The starting design is a 63-residue minibinder, with a helix and four strands, set against a nitrilase-related carbon-nitrogen hydrolase from Gammaproteobacteria.

Target sequence: MLRHAGHVLAPAICYESLQASHAEHAAKLGAHVYLASVAKSERGVASAYSHYPMMAKTHSMTVMMANCIGAADNFIGAGLSAIWSSAGELVCSADRFQEALVVYDIRTGEAGVFRLD

Starting sequence: MTKLEKAEKVLEKFKPDGDRLIITQKGPVKKNIFVHYVFFNNKLIIEVTFDTKKKRFKLKIFN

A model of the two together, with the target as the first chain:
């Protein structure tokens, strides 16, 4: 758990971020934002896009997924980094191919995607 | 201009008194190595390195 300006942030890494128990524990500790750092291909992103909105809604917790783009030897990062609101709604998403910043204002709920390429 | 410098310029478009979380979507920094950064406002707070070949994650938290 991290705290910044009174906000409680729960980092999650890859596999653990798809475990319902991990999100539940974060919510019980009072997390406002669940920060998933992942490396997902197209199928992994499709699975994540099904899973994270449910977690966000179930726990009334904002979910932010940071994914990568581009190829490695056995892997192609599919991008689509995104934010789901505490109501489980997709707020914004990056595309599949461009480097970007995905920004969320915890106080206002305002969100945006800013391409770097 | 570096990608970090471009990111800093984008962040300057937001008011400095916000409560902003920023995550990065990046290509590989090295063959089979990816890095995710998380900022609170303009301060780096989390770095996650992923080695796809060794299947290893490293988490660094900054205070």
């Amino acid at each position: 758990m991290l705290r910044h300006a009174g906000h409680v942030l729960a980092p999650a890494i890859c596999y653990e971020s798809l475990q319902a128990s991990h999100a539940e524990h974060a919510a019980k500790l009072g997390a406002h934002v669940y920060l998933a750092s992942v490396a997902k291909s197209e199928r992994g992103v499709a699975s994540a896009y099904s899973h994270y909105p449910m977690m966000a809604k179930t726990h009334s917790m904002t979910v932010m997924m940071a994914n990568c783009i581009g190829a490695a030897d056995n892997f192609i990062g599919a991008g689509l980094s995104a934010i789901w609101s505490s109501a489980g709604e997709l707020v914004c998403s990056a595309d599949r191919f461009q480097e970007a910043l995905v920004v969320y204002d915890i106080r206002t709920g305002e969100a945006g995607v800013f391409r770097l390429d | 201009m570096t990608k970090l410098e471009k990111a800093e310029k984008v962040l300057e478009k937001f008011k400095p008194d916000g409560d902003r979380l920023i995550i990065t979507q990046k290509g590989p920094v090295k063959k089979n190595i990816f890095v995710h950064y998380v900022f609170f406002n303009n301060k780096l707070i989390i770095e996650v390195t992923f080695d796809t070949k060794k299947k290893r994650f490293k988490l660094k938290i900054f205070n």

All structures and binding outcomes described here are computational predictions, not measurements. The binder's first strand pairs with a target strand, with binder L21, I23 and Q25 making backbone hydrogen bonds to target Y104, V102 and A100. The helix covers target L101, the other strands extend across target C68, S37, I13 and L2, and a loop reaches target D73. Each candidate is built on and compared with the template, the best design so far.

## Candidate 1: Q25Y

The Q25Y variant is predicted to bind worse and is dropped. On the binder's first strand, glutamine hydrogen-bonds to the backbone of target L80, S81, D95 and Q98 and to the S81 side chain. Tyrosine touches more of the site but loses the bonds to S81 and Q98, suggesting that bulk cannot replace a well-placed amide.

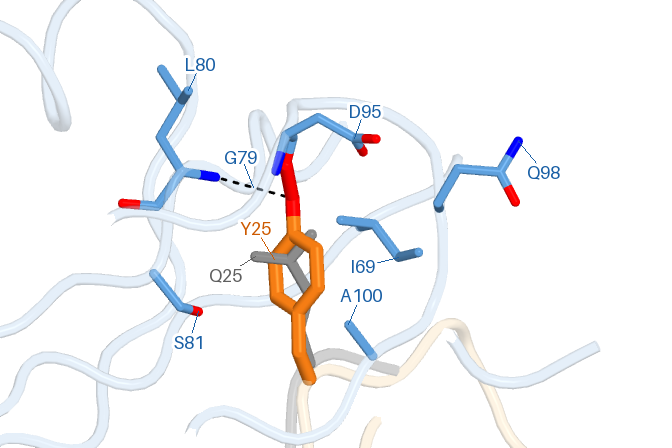
Q25Y, with the old side chain in gray, the new in orange, and target residues including L80, S81, D95 and Q98 in blue. Each close-up shows one of several predicted models, with close polar atoms joined by dashes; the text counts only contacts that most of the models share.

## Candidate 2: H36L

H36L is likely to be neutral for binding, and the template stands. Leucine keeps the second strand's contacts with target S37, A66, N67 and C68. Histidine's hydrogen bond to the target V38 backbone disappears, apparently at little net cost.

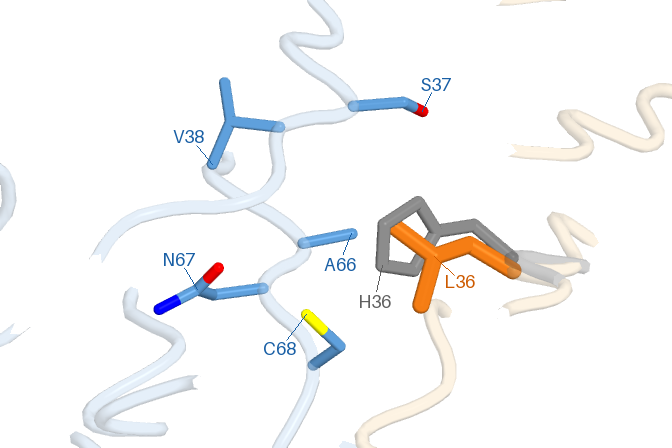
H36L beside target S37, V38, A66, N67 and C68.

## Candidate 3: K3T/L11Y/G27P

For K3T/L11Y/G27P, the prediction is no appreciable change in binding. The helix gives up its salt bridge to target E99 and a contact with L101, while the loop proline rests against target I69 and E99. These changes may offset one another, and none is retained.

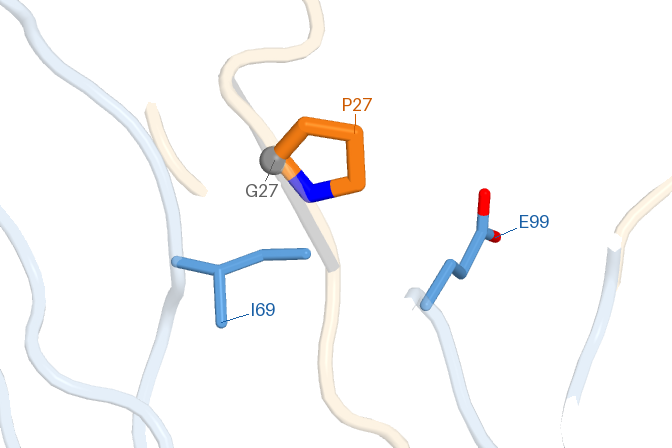
G27P with target I69 and E99.

## Candidate 4: L59M

L59M leaves the binder's predicted hold about as it was. This fourth-strand side chain shifts from target I13 to P11, plausibly an even exchange of nonpolar contacts.

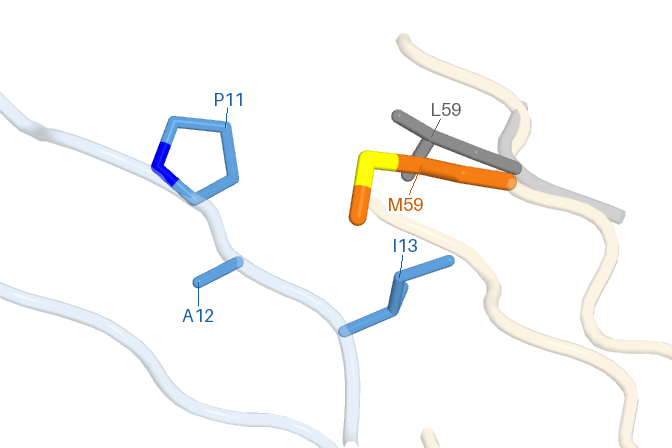
L59M near target P11, A12 and I13.

## Candidate 5: K6E/I22E/F40V

The K6E/I22E/F40V variant brings neither gain nor loss in modelled binding. Binder E6 lies near the like charge of target E99, E22 still touches target L101 and V103, and the smaller V40 keeps target H4 but loses A5 and H7. New contacts elsewhere, including binder K26 with target E99 and L116, may compensate.

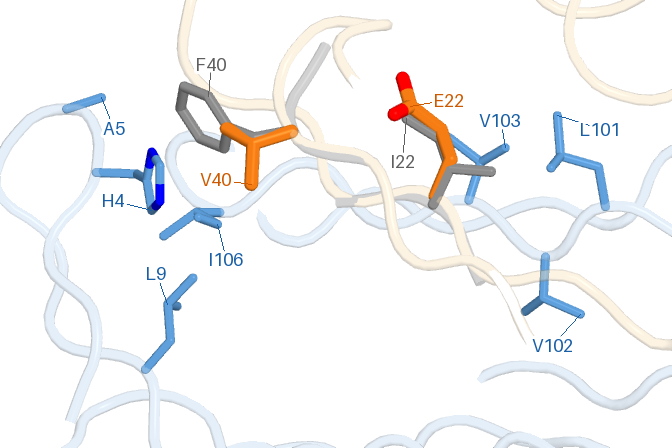
F40V and I22E with target H4, A5, L101 and V103.

## Candidate 6: I22L/K31F/F57R

I22L/K31F/F57R is expected to be neutral relative to the template. Leucine preserves the contacts with target L101 and V103, and arginine keeps target C14 but leaves I13. Phenylalanine replaces the loop's salt bridge to target D73 with contact against A72 and D73, perhaps a comparable interaction.

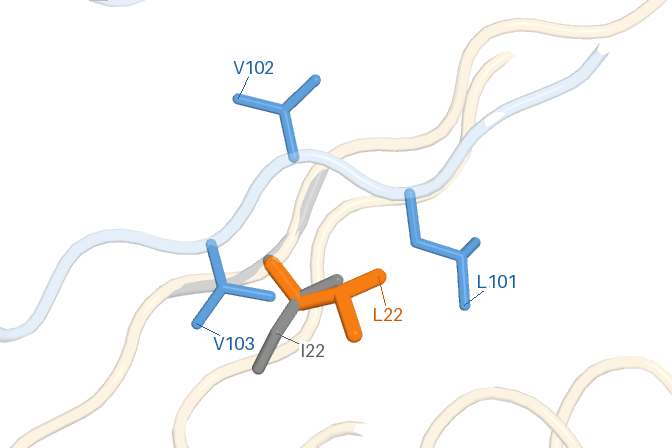
I22L against target L101, V102 and V103.

## Candidate 7: K3N/D19K/F40N

The prediction for K3N/D19K/F40N is essentially unchanged binding. Salt bridges to target E99 and R107 vanish, as does a hydrogen bond to H7, while binder N40 gains one to target H4. Binder K19 retains the backbone bond with target I106, which may matter more than the charge of this loop.

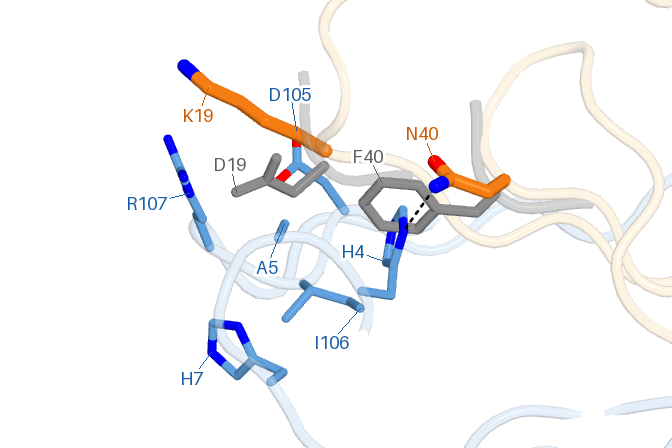
D19K and F40N with target H4, H7, I106 and R107.

## Candidate 8: I23V

I23V leaves the computed grip much the same, so the starting design is still the template. Valine reaches the same target residues, M64, A66 and V102, and maintains the strand pairing. This hydrophobic site seems to tolerate a slightly shorter branched side chain.

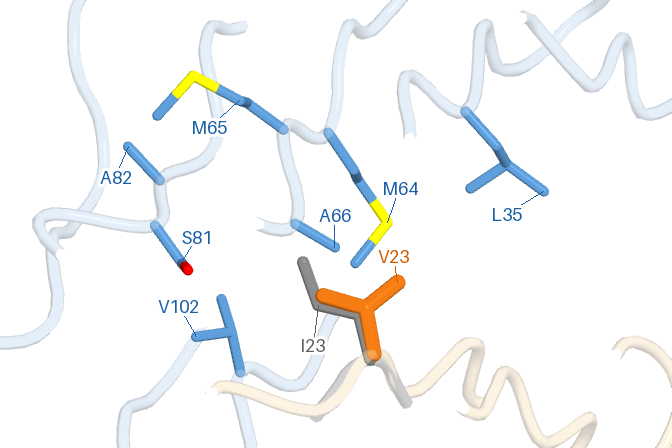
I23V among target M64, A66 and V102.

## Candidate 9: I22T

The I22T variant is predicted to bind better and becomes the template. Threonine touches target L101 and V103, as isoleucine, glutamate and leucine do, so the local contacts do not explain the gain. A smaller side chain that remains beta-branched may suit this part of the paired strand.

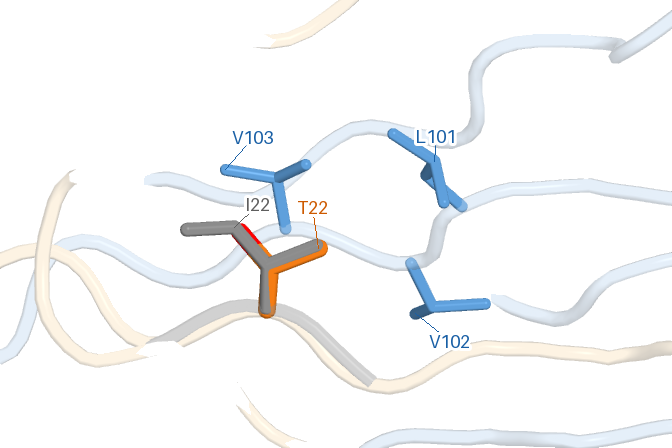
I22T against target L101, V102 and V103.

## Candidate 10: F34L/H36R/L59A

F34L/H36R/L59A is likely to be detrimental to binding and is set aside. Binder L34 keeps target C68, A72 and F75, R36 loses target S37 and C68, and position 59 only grazes target I13 before and after. Binder K31 and N32 also lose their polar bonds to target D73. That disruption may contribute, but no single mutation can be blamed.

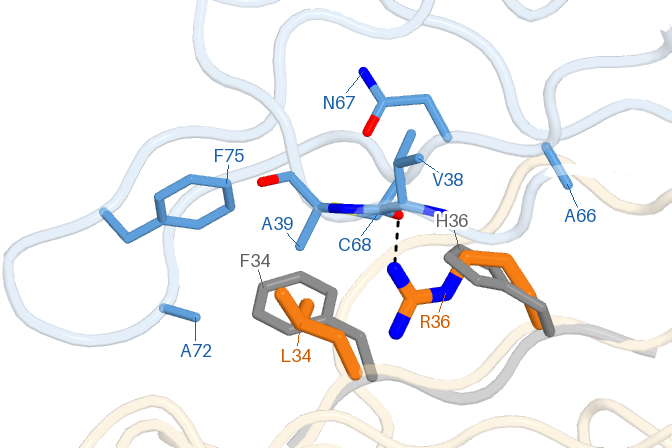
H36R and F34L with target V38, A66, N67, C68, A72 and F75.

## Candidate 11: Q25N

For Q25N, the prediction is enhanced binding, and the mutation joins I22T in the template. Asparagine preserves the hydrogen bonds to target L80, S81, D95 and Q98 while trading contact with G79 for A94. Retaining the amide probably distinguishes it from tyrosine, although its advantage over glutamine is not evident from the contacts.

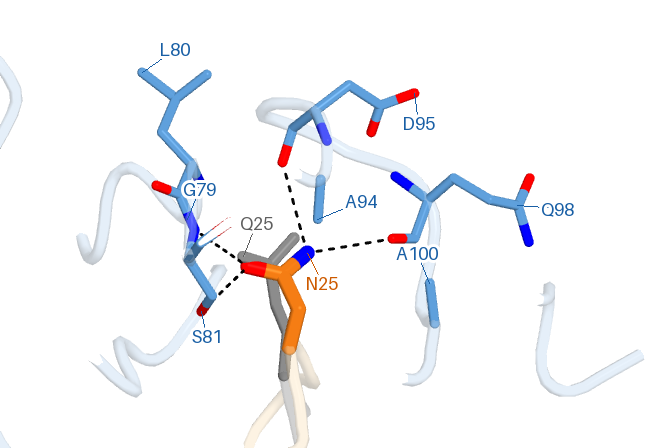
Q25N among target L80, S81, A94, D95 and Q98.

## Candidate 12: N32I

N32I loosens the predicted hold and is not kept. The loop asparagine hydrogen-bonds to both the backbone and the side chain of target D73. Isoleucine can do neither and merely brushes target A72 and D73, which probably accounts for the decline.

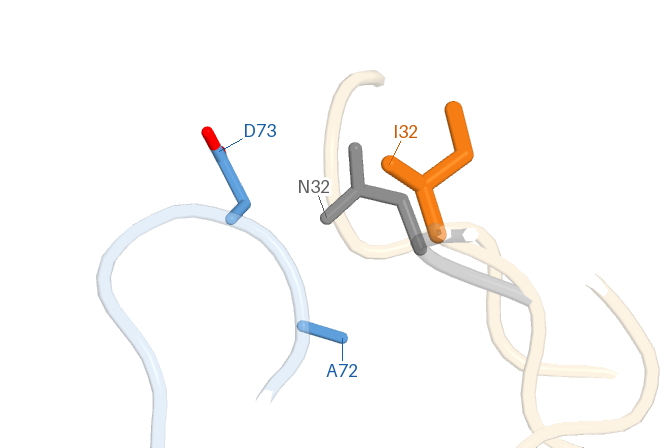
N32I beside target A72 and D73.

## Candidate 13: N25Q/K26L/F57H

The N25Q/K26L/F57H variant binds better in the prediction and becomes the template, with T22 retained. The restored glutamine keeps the amide network, and binder L26, like lysine, touches target E99 and bonds through its backbone to I69. On the fourth strand, H57 keeps target I13 but releases C14 and V38, while binder F50 gains target I13, C14 and S37. The smaller ring may let F50 settle closer, but the contributions of the three mutations cannot be separated.

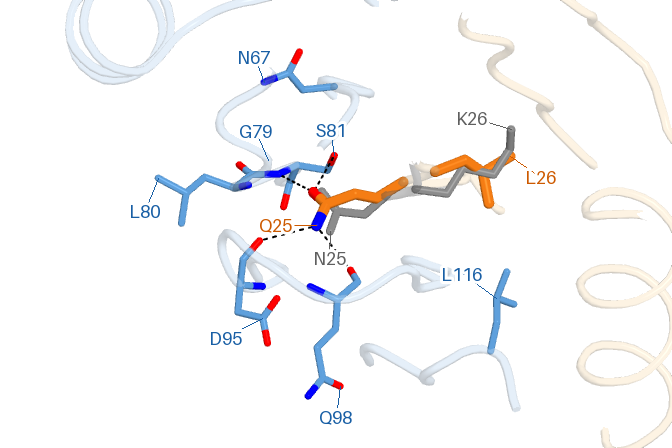
N25Q and K26L with target L80, S81, D95, Q98 and L116.

## Candidate 14: P28E

P28E is expected to be neutral for binding. Both side chains only skim the target loop around I69 and A71, so this binder loop position probably contributes little. The salt bridge between binder K31 and target D73 is lost without evident penalty.

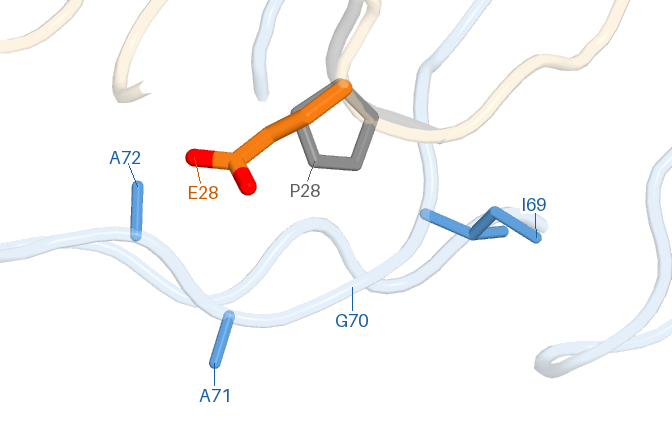
P28E near target I69, G70, A71 and A72.

## Candidate 15: P28R

With P28R, the prediction is no real effect on binding, and proline stays. Arginine adds a hydrogen bond to the target A71 backbone, but the cost of ordering and desolvating a long side chain may cancel its value.

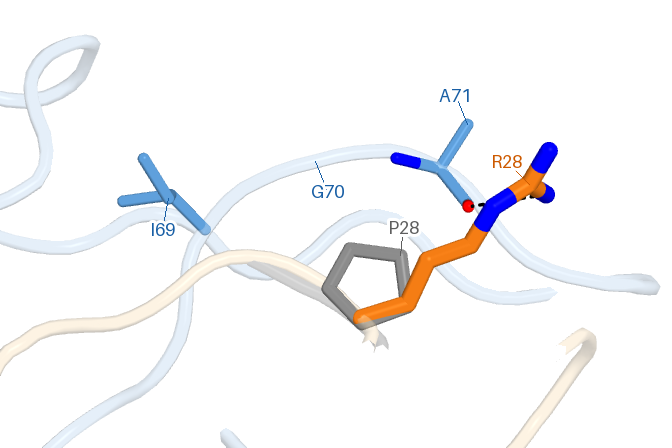
P28R near target I69, G70 and A71.

## Candidate 16: T52Y

T52Y leaves the modelled hold about where it was and is not adopted. The larger loop residue contacts target A72 as well as F75, while binder K53 loses its salt bridge to target D73, possibly an even trade.

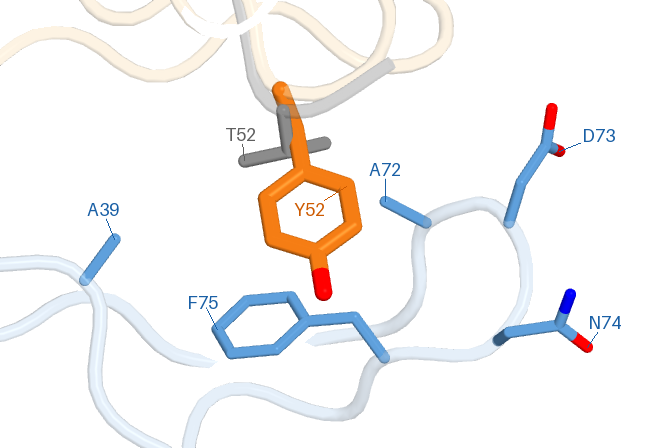
T52Y with target A72, D73 and F75.

## The resulting design

The best design overall is candidate 13, which differs from the start by I22T/K26L/F57H and is predicted to bind far better, with a confidently modelled interface.

Final sequence: MTKLEKAEKVLEKFKPDGDRLTITQLGPVKKNIFVHYVFFNNKLIIEVTFDTKKKRHKLKIFN

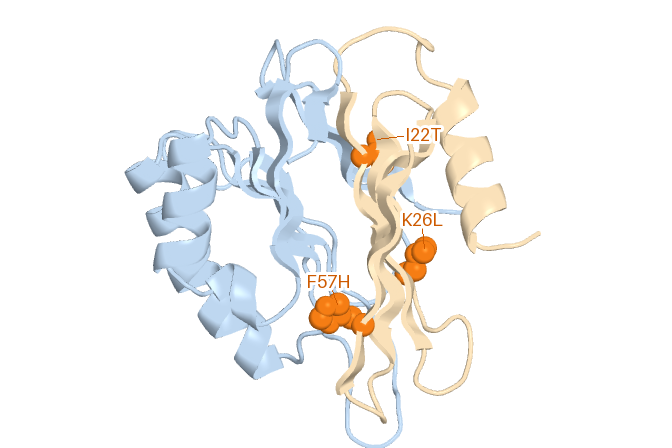
The whole final complex, with the target in pale blue, the binder in pale orange, and side chains that differ from the start as orange spheres.

The predictions favor a binder that pairs its first strand with target A100 to Y104 and presents aliphatic side chains at positions 21 and 23 to the hydrophobic surface around target M64. They prefer threonine at binder position 22 and an amide, glutamine or asparagine, at 25, while asparagine at 32 secures target D73. Binder F34 and F50 cover neighboring surfaces, and leucine at 26 and histidine at 57 are supported only in combination with Q25. Binder positions 28, 36, 52 and 59 accept the single mutations tested without benefit, and peripheral salt bridges appear replaceable. The changes to avoid, by these predictions, are a bulky aromatic at 25, a nonpolar replacement at 32, and the combination F34L/H36R/L59A, all of which sacrifice hydrogen bonds made by the binder's amide side chains.